The target is a Pseudonocardia protein annotated as containing a putative pyridoxamine 5'-phosphate oxidase domain.

Here is its sequence: MGGDVLSTVLDPRLPAPFARELAADDNEGFTIALLTVADGGWPHQALISVGEIVALDDVRLRLATWPASTATRNLLATGRATLVAVVDAEVFAVRVEVAPRESGLELQVFDGRVVEARSDTAPYATVESGIRFRLHDPAAVSSRWRATRSALRSLG

And here is the starting minibinder: GREATPEDEAAIRRIERALGELAARSGAGFFAAAMMRTIRKMARSDDPEEKDRLYRFLRFSLEFRLGGPENAPQLREIDENLRILRQ

Computed backbone of the complex, before any changes:
């Protein structure tokens, strides 16, 4: 996107792409980029799915990450992330503050709060998609996603 | 859970002050508030295994987010008071 990109600051609430329900259409292949800052200042990108995030209300969320991942290390060290998703030709970005939450789960859990939400469009171009994936075993993945989301919501 | 003792309340206040200073210096207010919620949960617990699990979680999280030589004195003070609450 060039210098004429329209970048709109939204109310600091979770845009719909970050609050998708597990039963929503098109969850297969939908990604959220989880952007974190690594030691030394380099940006790091991980891809997460609807199975690793729940919206608790319109400003709070909860994330689950693999304990050994670079994203987990960066979140623990900085307490910050940007989430990016593309829906309906619009690029949504949300800055979140996060804090680790003790849970007993094998995944690392973070509570999160929206601090800034924005969307980007361009008058001369249409964004067609974000990064997409295809599941090899949708039934197994759906079961895991359901279990993870249930666990995240039950933490209170 | 158990009722808070005067010693527990004093320890919580000392932690809150020290952590608040670190949070202000580091822009970590959201993190500090989340840690205080967990600290109060540990203080209310009457389960020694839960207290120990929460203590280890708090110690790890505080060191990872706020560790470094410039913060070491306040982190030591916080740890001393966490140990009081763990008892």
């Amino acid at each position: 996107m060039g210098g004429d990109v329209l970048s709109t600051v939204l109310d600091p609430r979770l845009p719909a792409p970050f609050a998708r329900e597990l039963a929503a259409d098109d969850n297969e292949g939908f990604t959220i980029a989880l952007l974190t800052v690594a030691d030394g200042g380099w940006p790091h990108q991980a891809l997460i799915s609807v199975g690793e995030i729940v919206a608790l209300d319109d400003v709070r969320l909860r994330l689950a990450t693999w304990p050994a991942s670079t994203a987990t290390r960066n979140l623990l060290a900085t307490g910050r992330a940007t989430l990016v998703a593309v829906v309906d030709a619009e690029v949504f970005a949300v800055r979140v503050e996060v804090a680790p939450r003790e849970s007993g789960l094998e995944l690392q859990v973070f509570d999160g709060r929206v601090v800034e939400a924005r969307s980007d469009t361009a008058p001369y171009a249409t964004v067609e998609s974000g990064i997409r994936f295809r599941l090899h075993d949708p039934a197994a993945v759906s079961s895991r996603w359901r279990a993870t989301r249930s666990a995240l919501r039950s933490l209170g | 859970g158990r009722e808070a003792t005067p010693e527990d309340e004093a320890a919580i206040r000392r932690i809150e002050r020290a952590l608040g200073e670190l949070a202000a210096r580091s822009g970590a207010g959201f993190f500090a508030a989340a840690m205080m919620r967990t600290i109060r949960k540990m203080a209310r617990s009457d389960d020694p295994e839960e207290k120990d699990r929460l203590y280890r979680f708090l110690r790890f999280s505080l060191e990872f987010r706020l560790g470094g030589p410039e913060n070491a004195p306040q982190l030591r003070e916080i740890d001393e008071n966490l140990r009081i609450l763990r008892q």

Every structure and binding effect we discuss comes from computation, not from experiment.

Our first step makes two changes to the binder, F30W and D46S. Phe30, in helix 2, lies against the target's strands, touching Glu97, Val98, Ala99, Asp111, Gly112 and Arg113. Asp46 sits in a loop with no lasting target contact. The variant scores below the starting design, so we set it aside. Trp30 loses contact with the target's Ala99 and Asp111, while Ser46 stays clear of the interface. The larger ring may fit this surface less well, though we cannot separate the two changes.

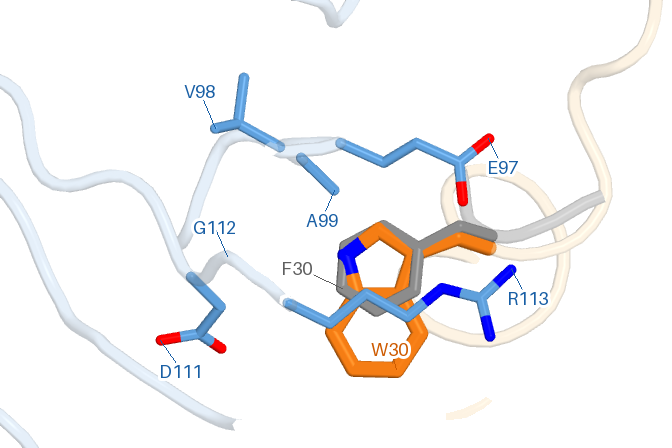
Here is F30W beside target residues Glu97 to Ala99 and Asp111 to Arg113, with the old side chain in gray, the new one in orange and the target's residues in blue. Dashes in these pictures mark polar contacts in a single prediction; the discussion ignores those that don't recur across predictions.

Next we combine F30N, at that same ring, with R65Y. The binder's Arg65, in helix 3, rests on the target's Thr78 and hydrogen bonds to its backbone, although it also lies near the target's like-charged Arg80. This pair scores far below the start. The binder can no longer be placed reliably, so we have no new contacts to read. Plausibly, a small polar asparagine cannot cover the surface that phenylalanine does, but losing the arginine may matter too.

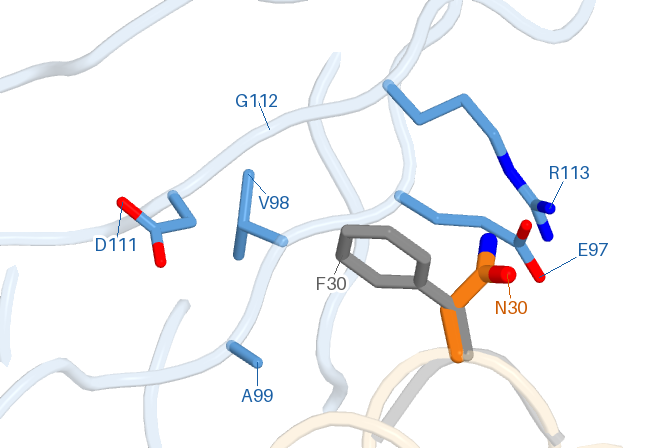
F30N is overlaid on the earlier design's pose, beside target residues Glu97 to Ala99 and Asp111 to Arg113.

Now consider L54R with R65H, both in helix 3. Leu54 leans on the target's Glu102, and Arg65 has its bond to Thr78. Together, these changes are expected to hurt badly. Yet Arg54 forms a salt bridge with Glu102, and His65 still touches Thr78 while hydrogen bonding to the backbone of the target's Leu76 and Ala77. Perhaps those gains cannot offset losing the Thr78 bond, along with a new approach of the binder's Lys41 to the target's Arg101, positive against positive.

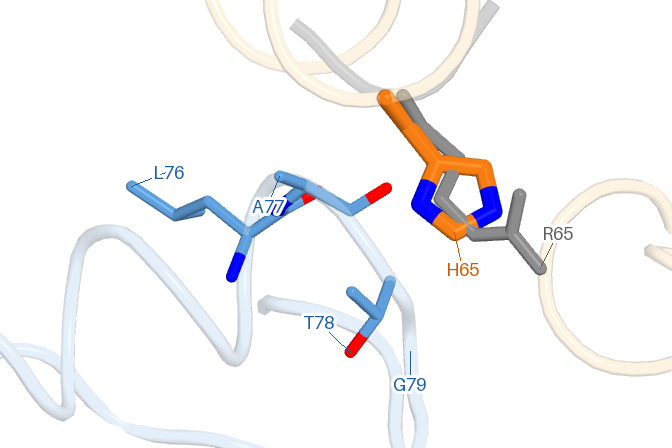
We see R65H with the target's Leu76, Ala77, Thr78 and Gly79.

The next step, L54F with R65Q, replaces the same leucine on Glu102 and the same arginine on Thr78. It scores far below the starting design. Phe54 keeps the Glu102 contact, but Gln65 only grazes the target from Leu76 to Gly79, and the binder's Lys41 again nears Arg101. Glutamine can donate hydrogen bonds, but it may be too short to make the one arginine makes here.

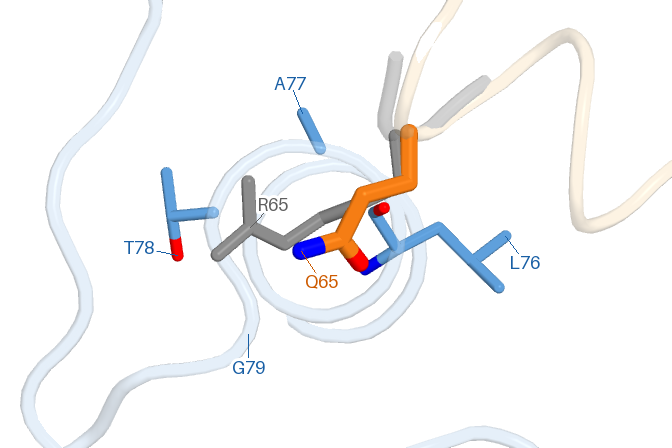
R65Q appears alongside target residues Leu76 to Gly79.

Back in helix 2, we try F30L and M35A. Phe30 covers its patch of strands, and Met35 rests against the target's Pro100. The result is expected to hurt a great deal, and no dependable bound arrangement emerges. Both replacements are nonpolar but smaller, which suggests that hydrophobic character alone is not enough and that size or shape matters at one or both sites.

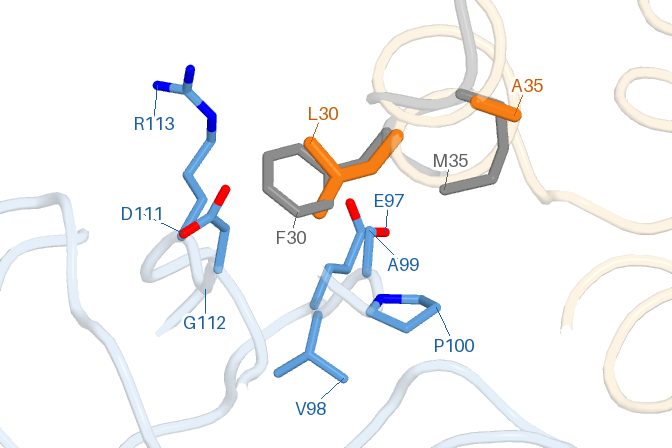
F30L and M35A are drawn with target residues Glu97 to Pro100 and Asp111 to Arg113.

Staying in helix 2, we take G29Y and F31Y. Gly29 has no persistent partner on the target, and Phe31 touches the target's Pro100. This variant scores above the start and becomes the best design so far, so both tyrosines carry forward. Tyr31 keeps Pro100 and adds the target's Ala99, while Tyr29 finds no lasting contact. The broader packing is a plausible reason, but replacing a flexible glycine could also steady the helix, and neither change is tested alone.

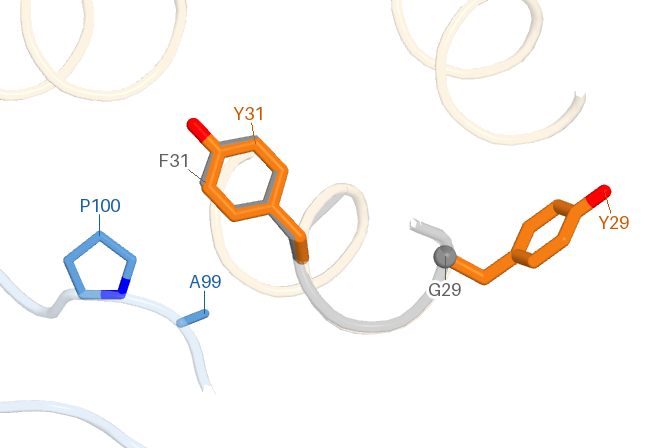
This view shows F31Y and G29Y with the target's Ala99 and Pro100.

On that background come L54M and R65L. Leu54 touches the target's Glu102, and Arg65 now lies against the target's Ala77 as well as Thr78, with its backbone bond intact. The pair scores far below the best design so far. Met54 hardly reaches Glu102, and Leu65 touches only Ala77. A leucine side chain cannot hydrogen bond, so the lost link to Thr78 is again a suspect, along with thinner packing at position 54.

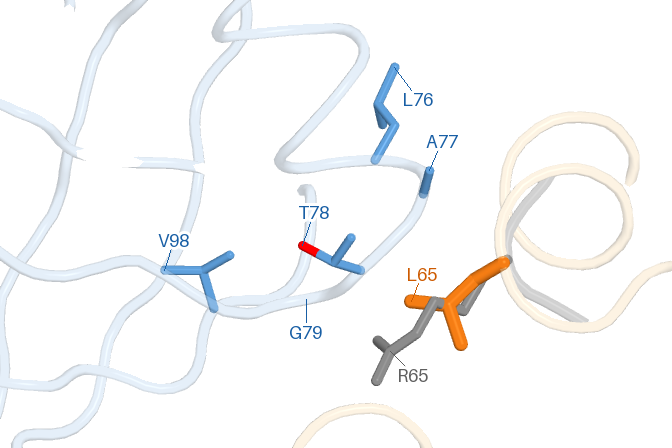
R65L is shown with target residues Leu76 to Gly79 and Val98.

What about F64W with R65S? Phe64, in helix 3, sits against the target's Arg73, Leu76 and Ala77, next to where Arg65 holds Thr78. These changes are expected to hurt substantially. Trp64 keeps those partners and adds a hydrogen bond to the backbone of Arg73, and Ser65 bonds to the backbone of Leu76, but neither touches Thr78. As with histidine earlier, new backbone bonds nearby seem unable to stand in for what arginine does, although tryptophan's bulk could also carry a cost.

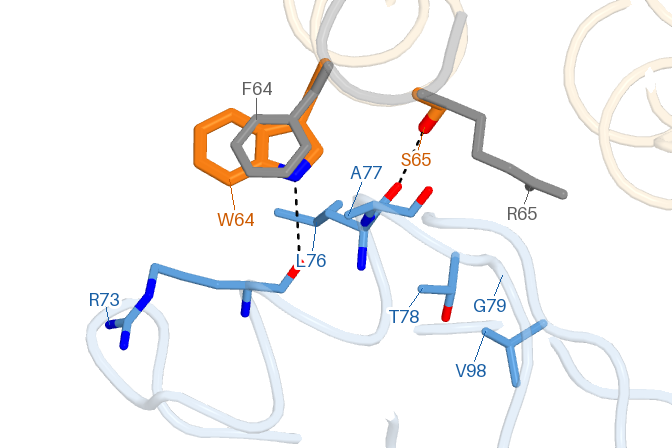
Here are F64W and R65S with target residues Arg73, Leu76 to Gly79 and Val98.

We turn to F30E and R65E, putting glutamate in place of both the ring on the strands and the arginine on Thr78. The variant scores far below the best design so far, and its position on the target becomes uncertain. The target's Arg113 and Arg80 might look like partners for these acids. However, Glu30 would also face the target's Glu97 and Asp111, and a charged glutamate cannot donate a hydrogen bond to a backbone carbonyl. Either problem could contribute.

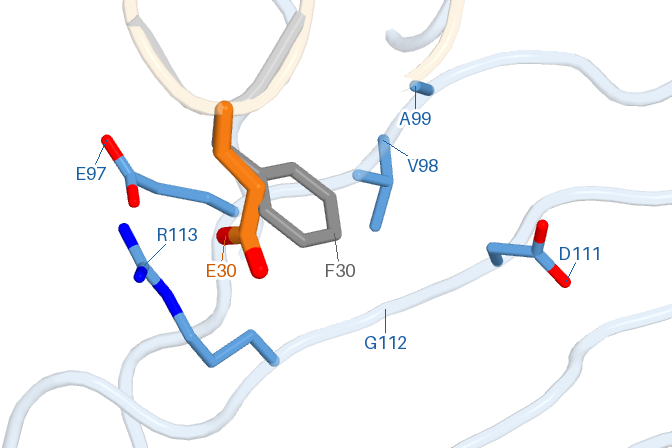
F30E is superimposed on the earlier design's pose, near target residues Glu97 to Ala99 and Asp111 to Arg113.

The following step pairs F30W with A34F. Phe30 spans its usual patch, and Ala34, one turn along helix 2, just brushes the target's Ala99. Once the two are combined, the design scores far below the best so far. This time Trp30 retains all of phenylalanine's partners, and Phe34 lies against the target's Ala99, Arg101 and Asp111. The contacts do not explain the drop. Crowding by two large rings is possible, but that is a guess.

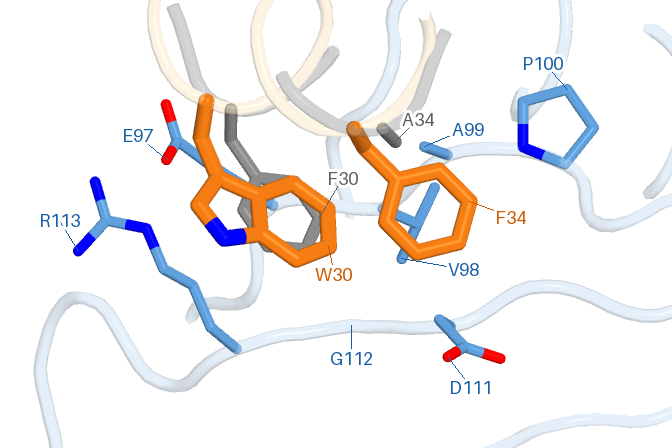
We see F30W and A34F with target residues Glu97 to Pro100 and Asp111 to Arg113.

Now take F30K with F57H. Alongside Phe30 on the strands, this replaces Phe57 in helix 3, which lies along the target's Pro100, Arg101 and Glu102. The combination is expected to hurt severely, and it gives no trustworthy picture of the complex. Lysine could in principle pair with the target's nearby acids, but trading two hydrophobic rings for more polar groups probably gives up too much packing.

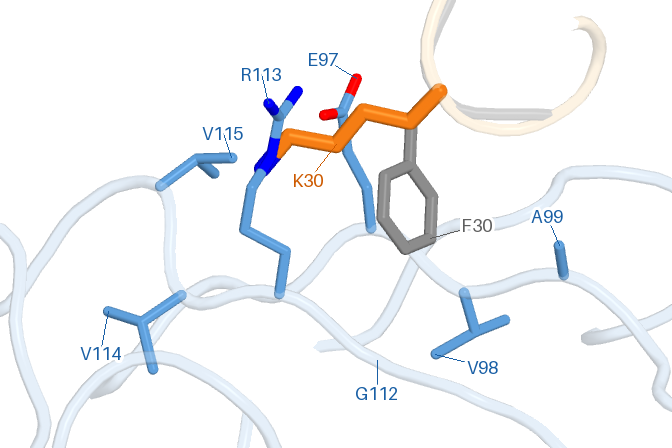
F30K is placed on the earlier design's pose, beside target residues Glu97 to Ala99 and Gly112 to Val115.

Next come F60T and F64A, both in helix 3. Phe60 touches the target's Leu76, and Phe64 touches Arg73, Leu76 and Ala77. These changes are expected to help, and both join the tyrosines in the best design so far. Thr60 has no lasting target contact, and Ala64 keeps only Leu76. So the design improves while touching less, which contacts alone cannot account for. One possibility is that removing bulk lets helix 3 settle more comfortably, but we cannot say which change matters.

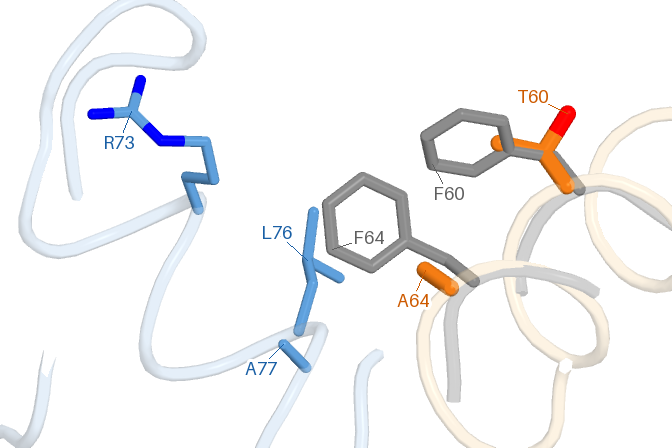
F64A and F60T appear with the target's Arg73, Leu76 and Ala77.

From there we try A33E and T38S, at two helix 2 positions that make no regular contact with the target. The variant scores about level with the best design so far, and we do not keep it. Neither new side chain engages the target, which probably explains the indifference. Elsewhere, the binder's Arg53 stops packing against the target's Glu102, at no evident cost.

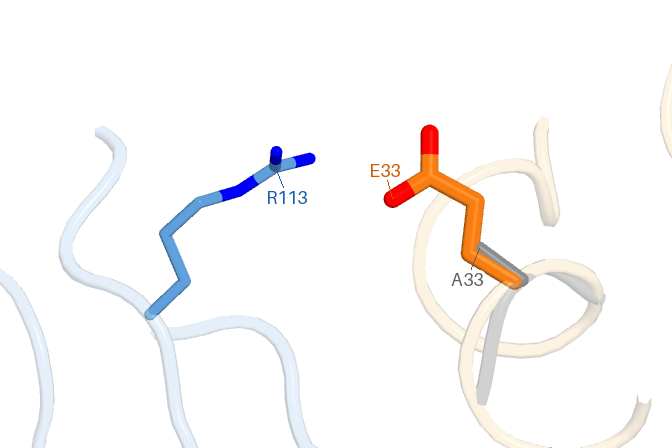
This close-up shows A33E and the target's Arg113.

Another step combines A33E with A4P. Ala4 is in a loop near the binder's amino terminus and, like Ala33, has no stable partner on the target. The prediction is essentially unchanged, so both alanines stay. Pro4 remains off the interface, and Glu33 only skims the target's Arg113. The charges are opposite, but they form no salt bridge, and such a glancing encounter seems to add little.

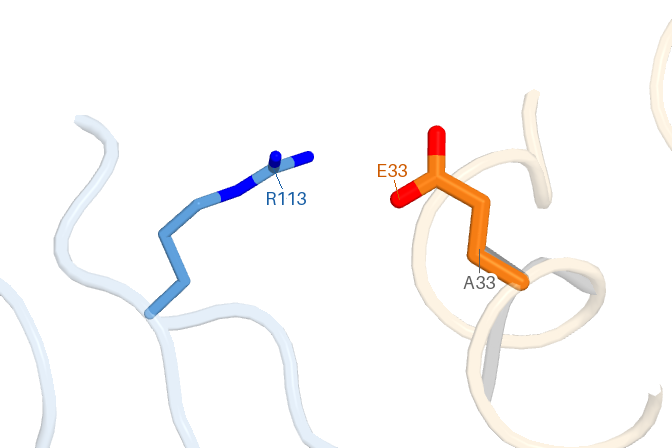
A33E is drawn in this variant with the target's Arg113.

Now we make S61A and G68R. Ser61, in helix 3, lightly touches the target's Pro100, and Gly68 sits in a loop without a consistent contact. The pair is expected neither to help nor to hurt appreciably, and it is not carried forward. Ala61 touches Pro100 just as lightly, and Arg68 finds no partner. Meanwhile the binder's Arg65 comes near the target's Arg80, and its Arg53 loses packing against Glu102. Both changed positions appear peripheral, and those shifts seem to be tolerated.

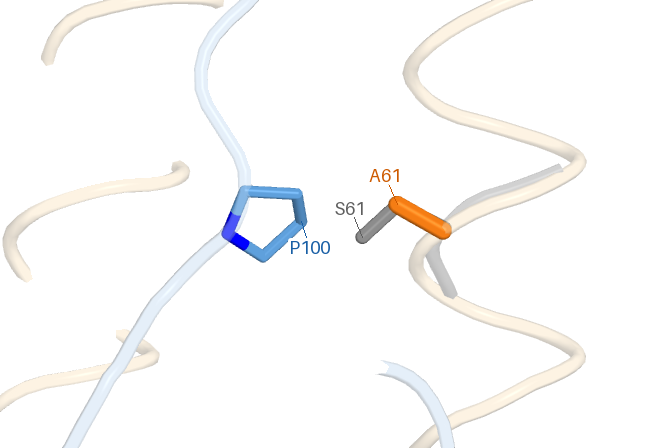
Here is S61A beside the target's Pro100.

The best design overall therefore carries G29Y, F31Y, F60T and F64A. It scores above the start, and its interface is predicted with confidence.

This is its sequence: GREATPEDEAAIRRIERALGELAARSGAYFYAAAMMRTIRKMARSDDPEEKDRLYRFLRTSLEARLGGPENAPQLREIDENLRILRQ

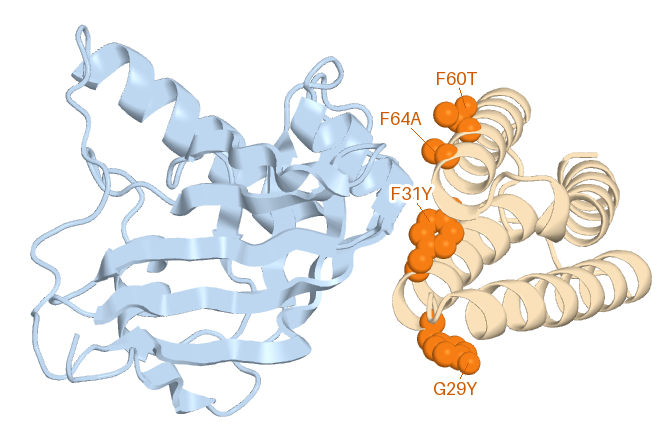
The whole final complex shows the target in pale blue and the binder in pale orange, with side chains that differ from the start as orange spheres.

So what does this target want from a binder? In helix 2, the predictions favor phenylalanine at position 30, spread across the target's strands from Glu97 to Ala99 and Asp111 to Arg113. Tyr31, which arrives together with Tyr29, covers the target's Ala99 and Pro100, and Met35 adds to the packing on that proline. In helix 3, they favor arginine at position 65, long enough to hydrogen bond to the backbone of the target's Thr78. The favored design also keeps the Phe57 ring along the target's Pro100 to Glu102, with Leu54 resting on Glu102 and Arg53 forming a salt bridge to it. At positions 60 and 64, near the target's Leu76, the small threonine and alanine are preferred over two phenylalanines.

The predictions argue most consistently against replacing Phe30, whether with something larger, smaller, polar or charged, and against replacing Arg65, even when the substitute makes new hydrogen bonds. They also give reason to avoid bulk at position 34 and to leave Met35, Leu54 and Phe57 alone. Because every step changes two residues, each of these preferences is an inference. Taken together, they suggest that predicted binding here depends more on keeping a few well-fitted contacts than on adding new ones.